Student: The target is a DUF1488 domain-containing protein: MEQSLRNFALSHNGQSVTFDIVVQKRAIGCSITRDALERHFWLERGADESHLSKAFGNGQRRITAVAERKALAKGSTHVLITADDFEYR

The starting binder is an antibody Fv: VH: QVQLQQSGPRLVRPSQTLSLTCAISGDSVSSSSYRWSWIRQSPSRGLEWLGRTFYVSKWYNDYAVSVKSRITVNPDTSRNQFTLQLNSVTPEDTALYYCAREQRAVFGQYIDYWGQGTLVTVSS VL: QSALTQPASVSGSPGQSITISCTGTSSDIADGDGVSWYQQHPDKAPKVLLYDVSKRPSGVSSRFSGSKSGNTASLTISGLQAEDQADYHCSSIDDFNALVFGGGTKLTVL

The predicted pose of the binder on its target:
Amino acid sequence: MEQSLRNFALSHNGQSVTFDIVVQKRAIGCSITRDALERHFWLERGADESHLSKAFGNGQRRITAVAERKALAKGSTHVLITADDFEYR
Amino acid sequence: QVQLQQSGPRLVRPSQTLSLTCAISGDSVSSSSYRWSWIRQSPSRGLEWLGRTFYVSKWYNDYAVSVKSRITVNPDTSRNQFTLQLNSVTPEDTALYYCAREQRAVFGQYIDYWGQGTLVTVSS
Amino acid sequence: QSALTQPASVSGSPGQSITISCTGTSSDIADGDGVSWYQQHPDKAPKVLLYDVSKRPSGVSSRFSGSKSGNTASLTISGLQAEDQADYHCSSIDDFNALVFGGGTKLTVL
Repeated sequence: MEQSLRNFALSHNGQSVTFDIVVQKRAIGCSITRDALERHFWLERGADESHLSKAFGNGQRRITAVAERKALAKGSTHVLITADDFEYR
Repeated sequence: QVQLQQSGPRLVRPSQTLSLTCAISGDSVSSSSYRWSWIRQSPSRGLEWLGRTFYVSKWYNDYAVSVKSRITVNPDTSRNQFTLQLNSVTPEDTALYYCAREQRAVFGQYIDYWGQGTLVTVSS
Repeated sequence: QSALTQPASVSGSPGQSITISCTGTSSDIADGDGVSWYQQHPDKAPKVLLYDVSKRPSGVSSRFSGSKSGNTASLTISGLQAEDQADYHCSSIDDFNALVFGGGTKLTVL
């Protein structure tokens, strides 16, 4: 069952979505850019708040996996996820 | 109703560029509802997704890591088509090449229309 | 190599049910919900049967059903018919939003 409850918010300029994850019992503050959502999660052109919420929700498993991986690699308490974070190395 | 019609050479020499074209009817390459991809099939690798091009607020491309350094997928809005260019080919690039339309799903995408396929042989 | 593992072949008799498995080997495979199945007859392009694990596009027979348990997705074909003899491919979406395919399963109807 996909988790439909969300603890996320839009940034004040509408260009990112902020959310929290828990990694190794630590809370990590995260954000993902609108460009990442457009490129990788089917966010439509001219999207409003409801469209951003839907794109984030539909992609939540993969976004959370990338955020967790990046948080572990950097050891930080805040993680910015961009379109490039869904690129092969 | 939607049709993907492929064209391009079927024999390419090693080190040259493989170029294929996919003409779209019944839809627009610039539609933000879909994404346009190339997939190839060979006995040794099975089906292999190569890359996509698509438009939302701007044009985007994504490429498979295995071909990322050699591939380009470009739209041509005036002719309503998109192309595959694969540089520096070797005999391992011999495959049946398909263009494809990616349809949005809740948890990603799937291919709802495939071109007819073009068998490309890379050989001297 | 395929990141999704399918049996190389399966067989069944007309009227039986058969199941084809598709198992991921990492967190970017089959653990996600973006599993699709494609049927491919000889010399033809693949045709989608299922997406999002179990959803059928319009025009696909209800004899085709899908499920997922853990890292394994399954395609079940009930009431097996001669025209079901084909190759079957599973697909998933990896963490980098690429489509990945299983190696394919050849179904023989005896």

Where do they meet?

Tutor: At a mostly helical site. One part includes E38, R39, H40 and the loop residue W42, another runs from N58 to R69, and a third covers F86 to R89. Target residues have no prefix, while H: and L: mark the binder's heavy and light chains, each numbered sequentially rather than by an antibody scheme. All structures and binding effects here are inferred by computation, not observed.

Student: Step 1 combines H:V106L and H:G108V. What happens?

Tutor: Both sit in CDR-H3, where H:V106 grazes N58 and the backbone of H:G108 hydrogen-bonds to W42. Predicted binding is reduced, so the starting design remains the baseline. No reliable bound arrangement emerges. A branched side chain may fit poorly in place of glycine, but either mutation could be responsible.

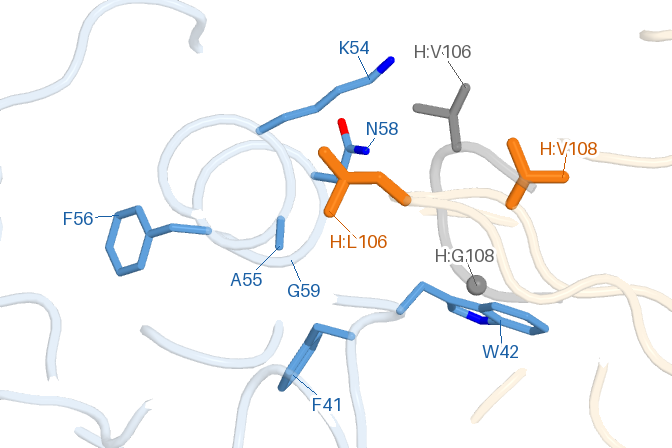
H:V106L and H:G108V are overlaid on the baseline pose near W42 and N58, with old side chains gray, new ones orange and target residues blue. The close-ups each come from a single predicted structure, whose polar contacts are dashed; the text goes by what most predictions agree on, which may be fewer bonds.

Student: What about H:V56N with H:R104W in step 2?

Tutor: H:V56, in CDR-H2, rests against E38, E44 and R45. H:R104, in CDR-H3, lies against W42, hydrogen-bonds to its backbone and forms a salt bridge with E44. The pair gives a predicted loss, and its placement is uncertain. Losing arginine's charge and flexible reach may contribute.

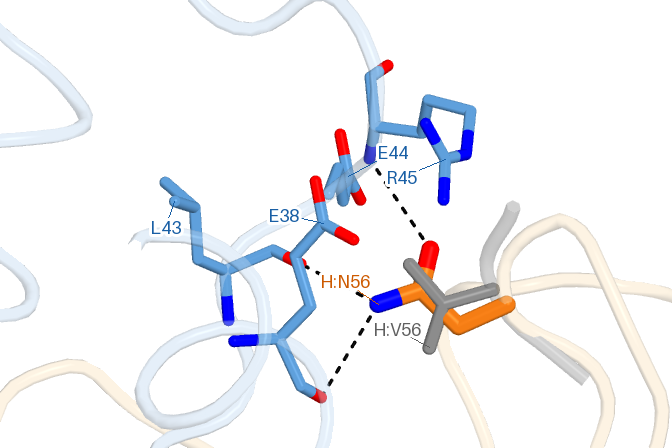
H:V56N is shown with E38, L43, E44 and R45.

Student: Step 3 pairs H:R104L with L:G32R. How does that fare?

Tutor: H:R104 engages W42 and E44, while L:G32, in CDR-L1, just brushes R61. Predicted binding is sharply reduced. With no dependable structure, I can only suggest causes: leucine's side chain cannot hydrogen-bond, and the new arginine might repel R61.

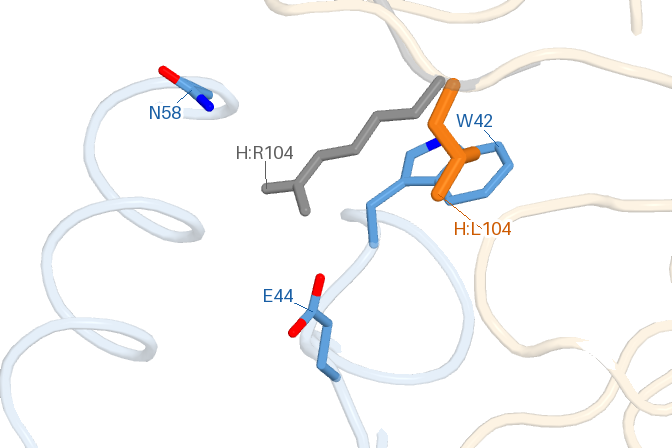
H:R104L is overlaid on the baseline pose beside W42, E44 and N58.

Student: And H:Q109L alone, in step 4?

Tutor: This CDR-H3 glutamine both touches W42 and hydrogen-bonds to it. The result is a predicted loss, with the new contacts unresolved. Leucine is similar in size but lacks the amide, which suggests that the polar interaction matters.

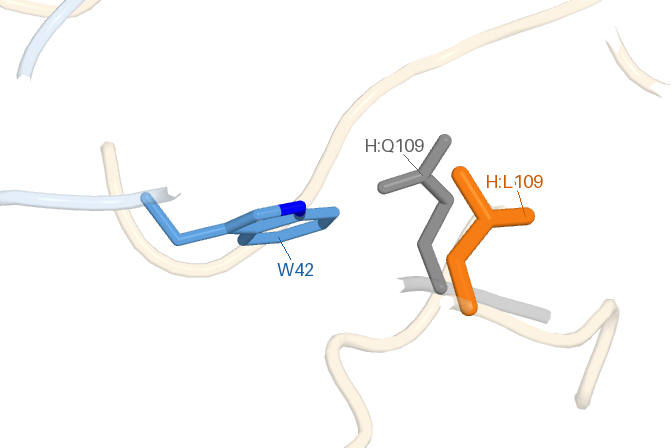
H:Q109L is shown beside W42.

Student: Step 5 is H:G108F. What does a ring do there?

Tutor: It replaces the glycine whose backbone bonds to W42, and predicted binding is reduced. The antibody cannot be placed with confidence. The loop probably needs glycine's small size or its unusual backbone freedom.

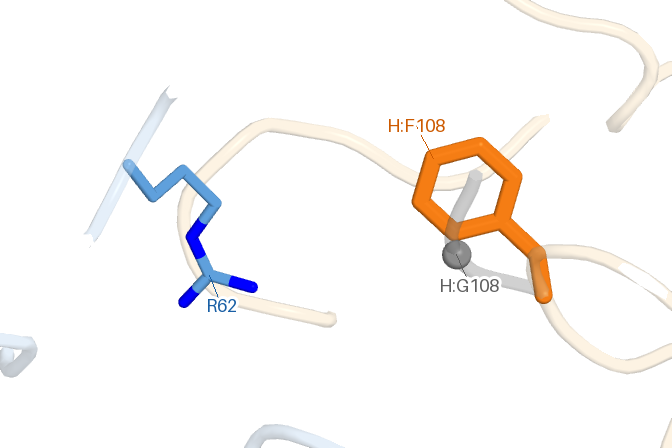
H:G108F is shown with R62.

Student: How about the polar pair in step 6, H:V56D and H:G108Q?

Tutor: These replace the valine against E38, E44 and R45 and the same glycine at W42. There is a predicted loss, without a trustworthy pose. Aspartate may be unwelcome near the glutamates, and glutamine may crowd the loop. The baseline is still the starting design.

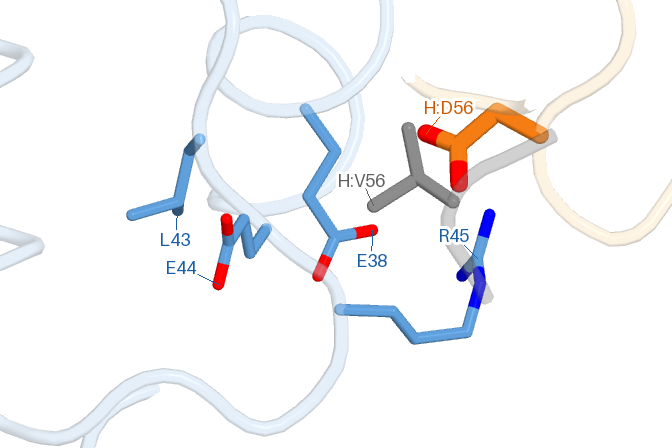
H:V56D appears with E38, L43, E44 and R45.

Student: Step 7 brings H:V106N and L:F96Y. What follows?

Tutor: H:V106 hardly reaches N58, and L:F96, in CDR-L3, nestles against F86, E87 and Y88. Predicted binding is improved, and both mutations enter the baseline.

H:N106 makes a backbone hydrogen bond to N58. L:Y96 stays against F86 and Y88 and adds a hydrogen bond to R69, which L:D95 now also leans on. Meanwhile, H:S57 and H:Y60 lose their bonds to E38, and H:V56 leaves R45. Tyrosine plausibly helps by adding a hydroxyl while keeping the ring, though the credit cannot be divided between the mutations.

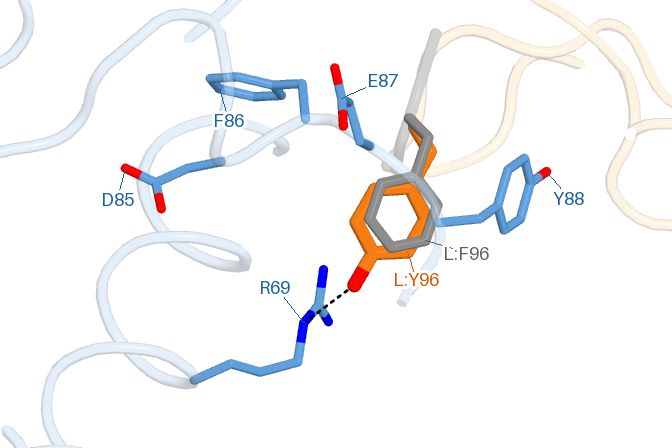
L:F96Y is shown among R69, D85, F86, E87 and Y88.

Student: What does H:N106S do in step 8?

Tutor: The asparagine bonds to N58 through the backbone. Swapping it brings a predicted loss, so H:N106 stays. Serine makes the same bond, and the contacts do not explain the difference.

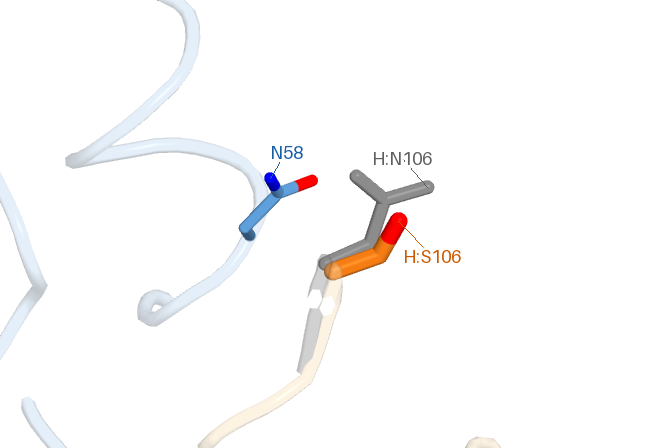
H:N106S is shown beside N58.

Student: Step 9 combines H:S57T with the reversal L:Y96F. How does it compare?

Tutor: In the baseline, H:S57 of CDR-H2 touches and hydrogen-bonds to R45, while L:Y96 bonds to R69 and contacts F86 and Y88. Predicted binding is reduced. Threonine still touches R45 but bonds to E38. Phenylalanine keeps the aromatic packing without the R69 bond, and L:N97 loses its bond to the H40 backbone. This fits a useful role for the hydroxyl, although threonine may share the blame.

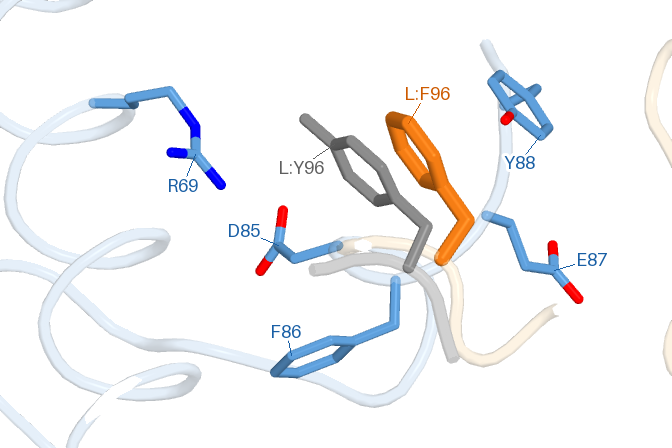
L:Y96F appears with R69, D85, F86, E87 and Y88.

Student: And step 10, H:F54G with H:G108W?

Tutor: H:F54, in CDR-H2, lies against R39, and H:G108 bonds to W42. The predicted loss is large, and no credible complex emerges. Removing one ring may leave a gap at R39, while adding another may distort CDR-H3.

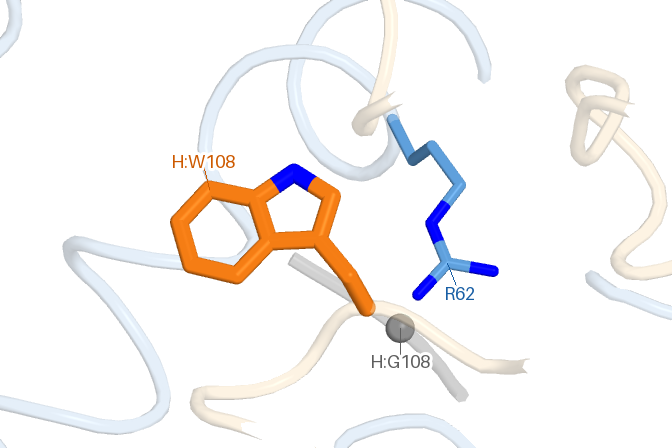
H:G108W is shown with R62.

Student: Step 11 is H:V56L alone. What changes?

Tutor: By now the valine only skims E38. This is a predicted gain, and H:L56 joins the baseline. Leucine settles against E38 and R39, probably because its extra length reaches the nonpolar stretches of their side chains. The gain comes even though L:D33 loses its salt bridge to R61 and L:D95 its packing against R69.

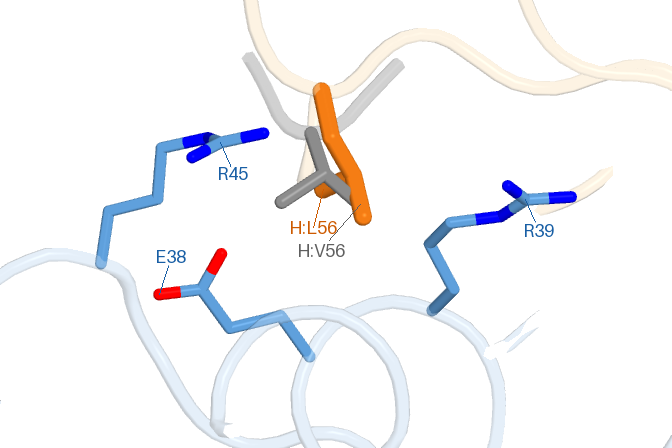
H:V56L is shown with E38, R39 and R45.

Student: What about H:F107R and L:Y96N in step 12?

Tutor: H:F107, in CDR-H3, rests on N58. L:Y96 now contacts V66 as well as F86 and Y88, and bonds to R69. Predicted binding is greatly reduced. Arginine scarcely meets N58, while asparagine keeps F86 and Y88 but loses V66 and R69. The framework residue H:D62 also ends up near the like-charged E87. Either lost ring may have supplied a fit that its polar replacement cannot match.

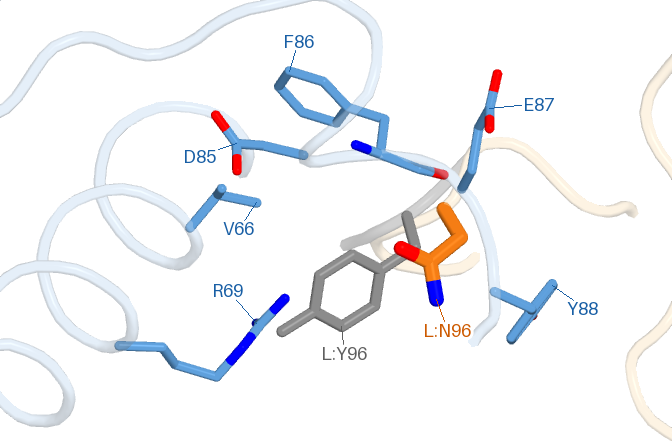
L:Y96N is shown with V66, R69 and D85 through Y88.

Student: Step 13 changes CDR-L3 with L:I93E and L:Y96M. What is the result?

Tutor: L:I93 sits against R62, and L:Y96 meets V66, R69, F86 and Y88. A large predicted loss follows. Glutamate keeps the R62 contact and adds a salt bridge and a backbone hydrogen bond, but methionine loses V66 and R69. The new charge pair may be too little to offset losing tyrosine, or burying glutamate may carry its own cost.

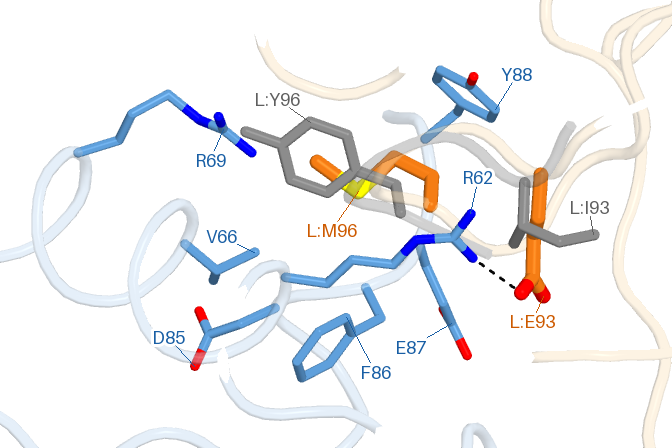
L:I93E and L:Y96M appear with R62, V66, R69 and D85 through Y88.

Student: How do H:R35L and H:R104W fare in step 14?

Tutor: Both arginines lie against W42. H:R35, in CDR-H1, hydrogen-bonds to the backbone of E38 and R39, and H:R104 to that of W42. Predicted binding is much reduced, leaving the pose undetermined. Long hydrogen-bond donors likely suit these backbone carbonyls, though neither mutation is tested alone.

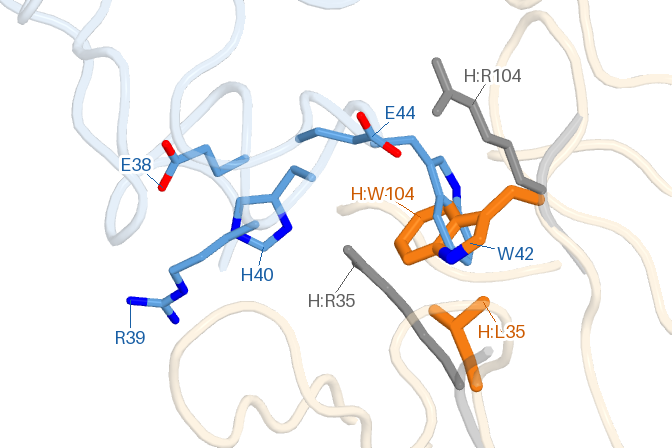
H:R35L and H:R104W are overlaid on the baseline pose near E38, R39, H40, W42 and E44.

Student: Step 15 has L:D94Q and L:A98Y. What do they do?

Tutor: Both CDR-L3 residues meet Y88, the aspartate through a hydrogen bond and the alanine through packing. The pair produces a large predicted loss. Glutamine barely reaches Y88, the new tyrosine still touches it, and L:D31 loses contact with R61. The missing bond or the added bulk could be responsible.

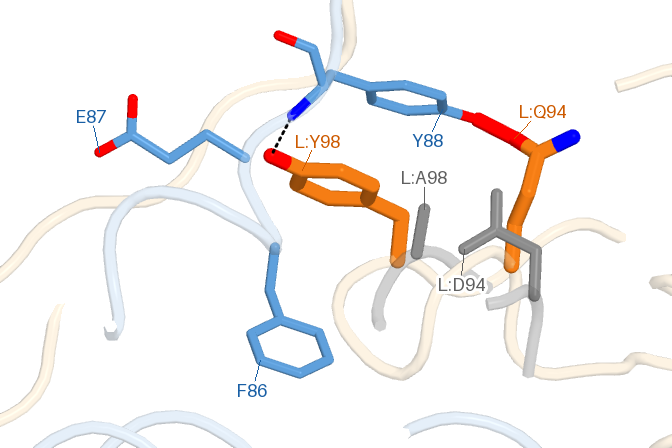
L:D94Q and L:A98Y are shown with F86, E87 and Y88.

Student: And H:F54Y with H:R104K in step 16?

Tutor: H:F54 now makes only glancing contact with R39, while H:R104 touches W42 and bonds to its backbone. Predicted binding is improved, and both mutations are kept. Tyrosine lies against R39 and hydrogen-bonds to it, and lysine preserves the W42 interactions, although L:N97 loses its bond to the H40 backbone. The new R39 bond is a plausible cause, but lysine's share is unknown.

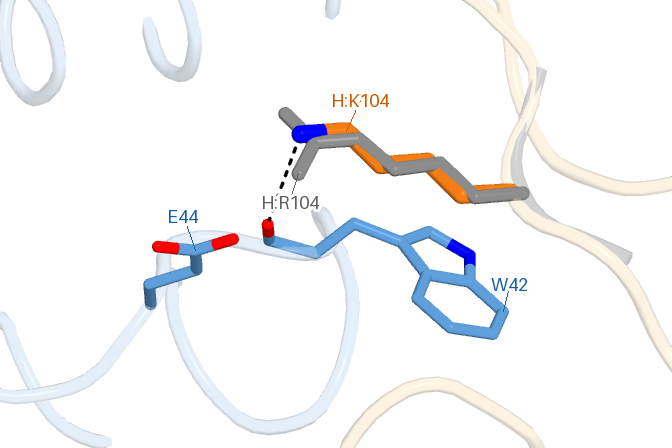
H:R104K is shown with W42 and E44.

Student: Which design is best overall?

Tutor: That one, carrying H:F54Y, H:V56L, H:R104K, H:V106N and L:F96Y. Its predicted binding is greatly improved over the start, and its interface is modelled with confidence. The sequence is: VH: QVQLQQSGPRLVRPSQTLSLTCAISGDSVSSSSYRWSWIRQSPSRGLEWLGRTYYLSKWYNDYAVSVKSRITVNPDTSRNQFTLQLNSVTPEDTALYYCAREQKANFGQYIDYWGQGTLVTVSS VL: QSALTQPASVSGSPGQSITISCTGTSSDIADGDGVSWYQQHPDKAPKVLLYDVSKRPSGVSSRFSGSKSGNTASLTISGLQAEDQADYHCSSIDDYNALVFGGGTKLTVL

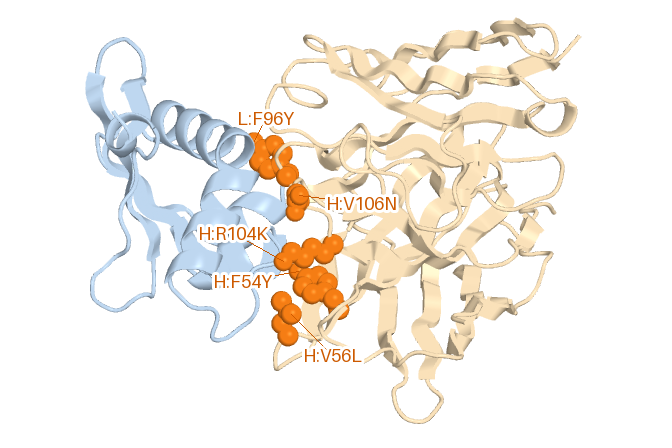
The final complex has the target in pale blue and the binder in pale orange, with side chains that differ from the start as orange spheres.

Student: So what does this target want from a binder?

Tutor: Around W42, the predictions favor long, positive hydrogen-bond donors at H:35 and H:104, glycine at H:108 and glutamine at H:109. Around R39, they favor tyrosine at H:54 and leucine at H:56, alongside H:Y60 and the salt bridge from H:D62. At N58, they favor asparagine over serine at H:106, next to the ring of H:F107.

On the light chain, they favor tyrosine at L:96, which in the final model lies against V66, F86 and R89 and bonds to R69. The acidic L:D33 and L:D95 pair with R61 and R69, respectively.

The predictions argue against bulk at H:108, leucine at H:109, hydrophobic replacements at H:35 or H:104, giving up L:Y96, and combining L:D94Q with L:A98Y. Much of this rests on paired mutations, so the clearest evidence is at H:56, H:106, H:108 and H:109, where mutations appear alone.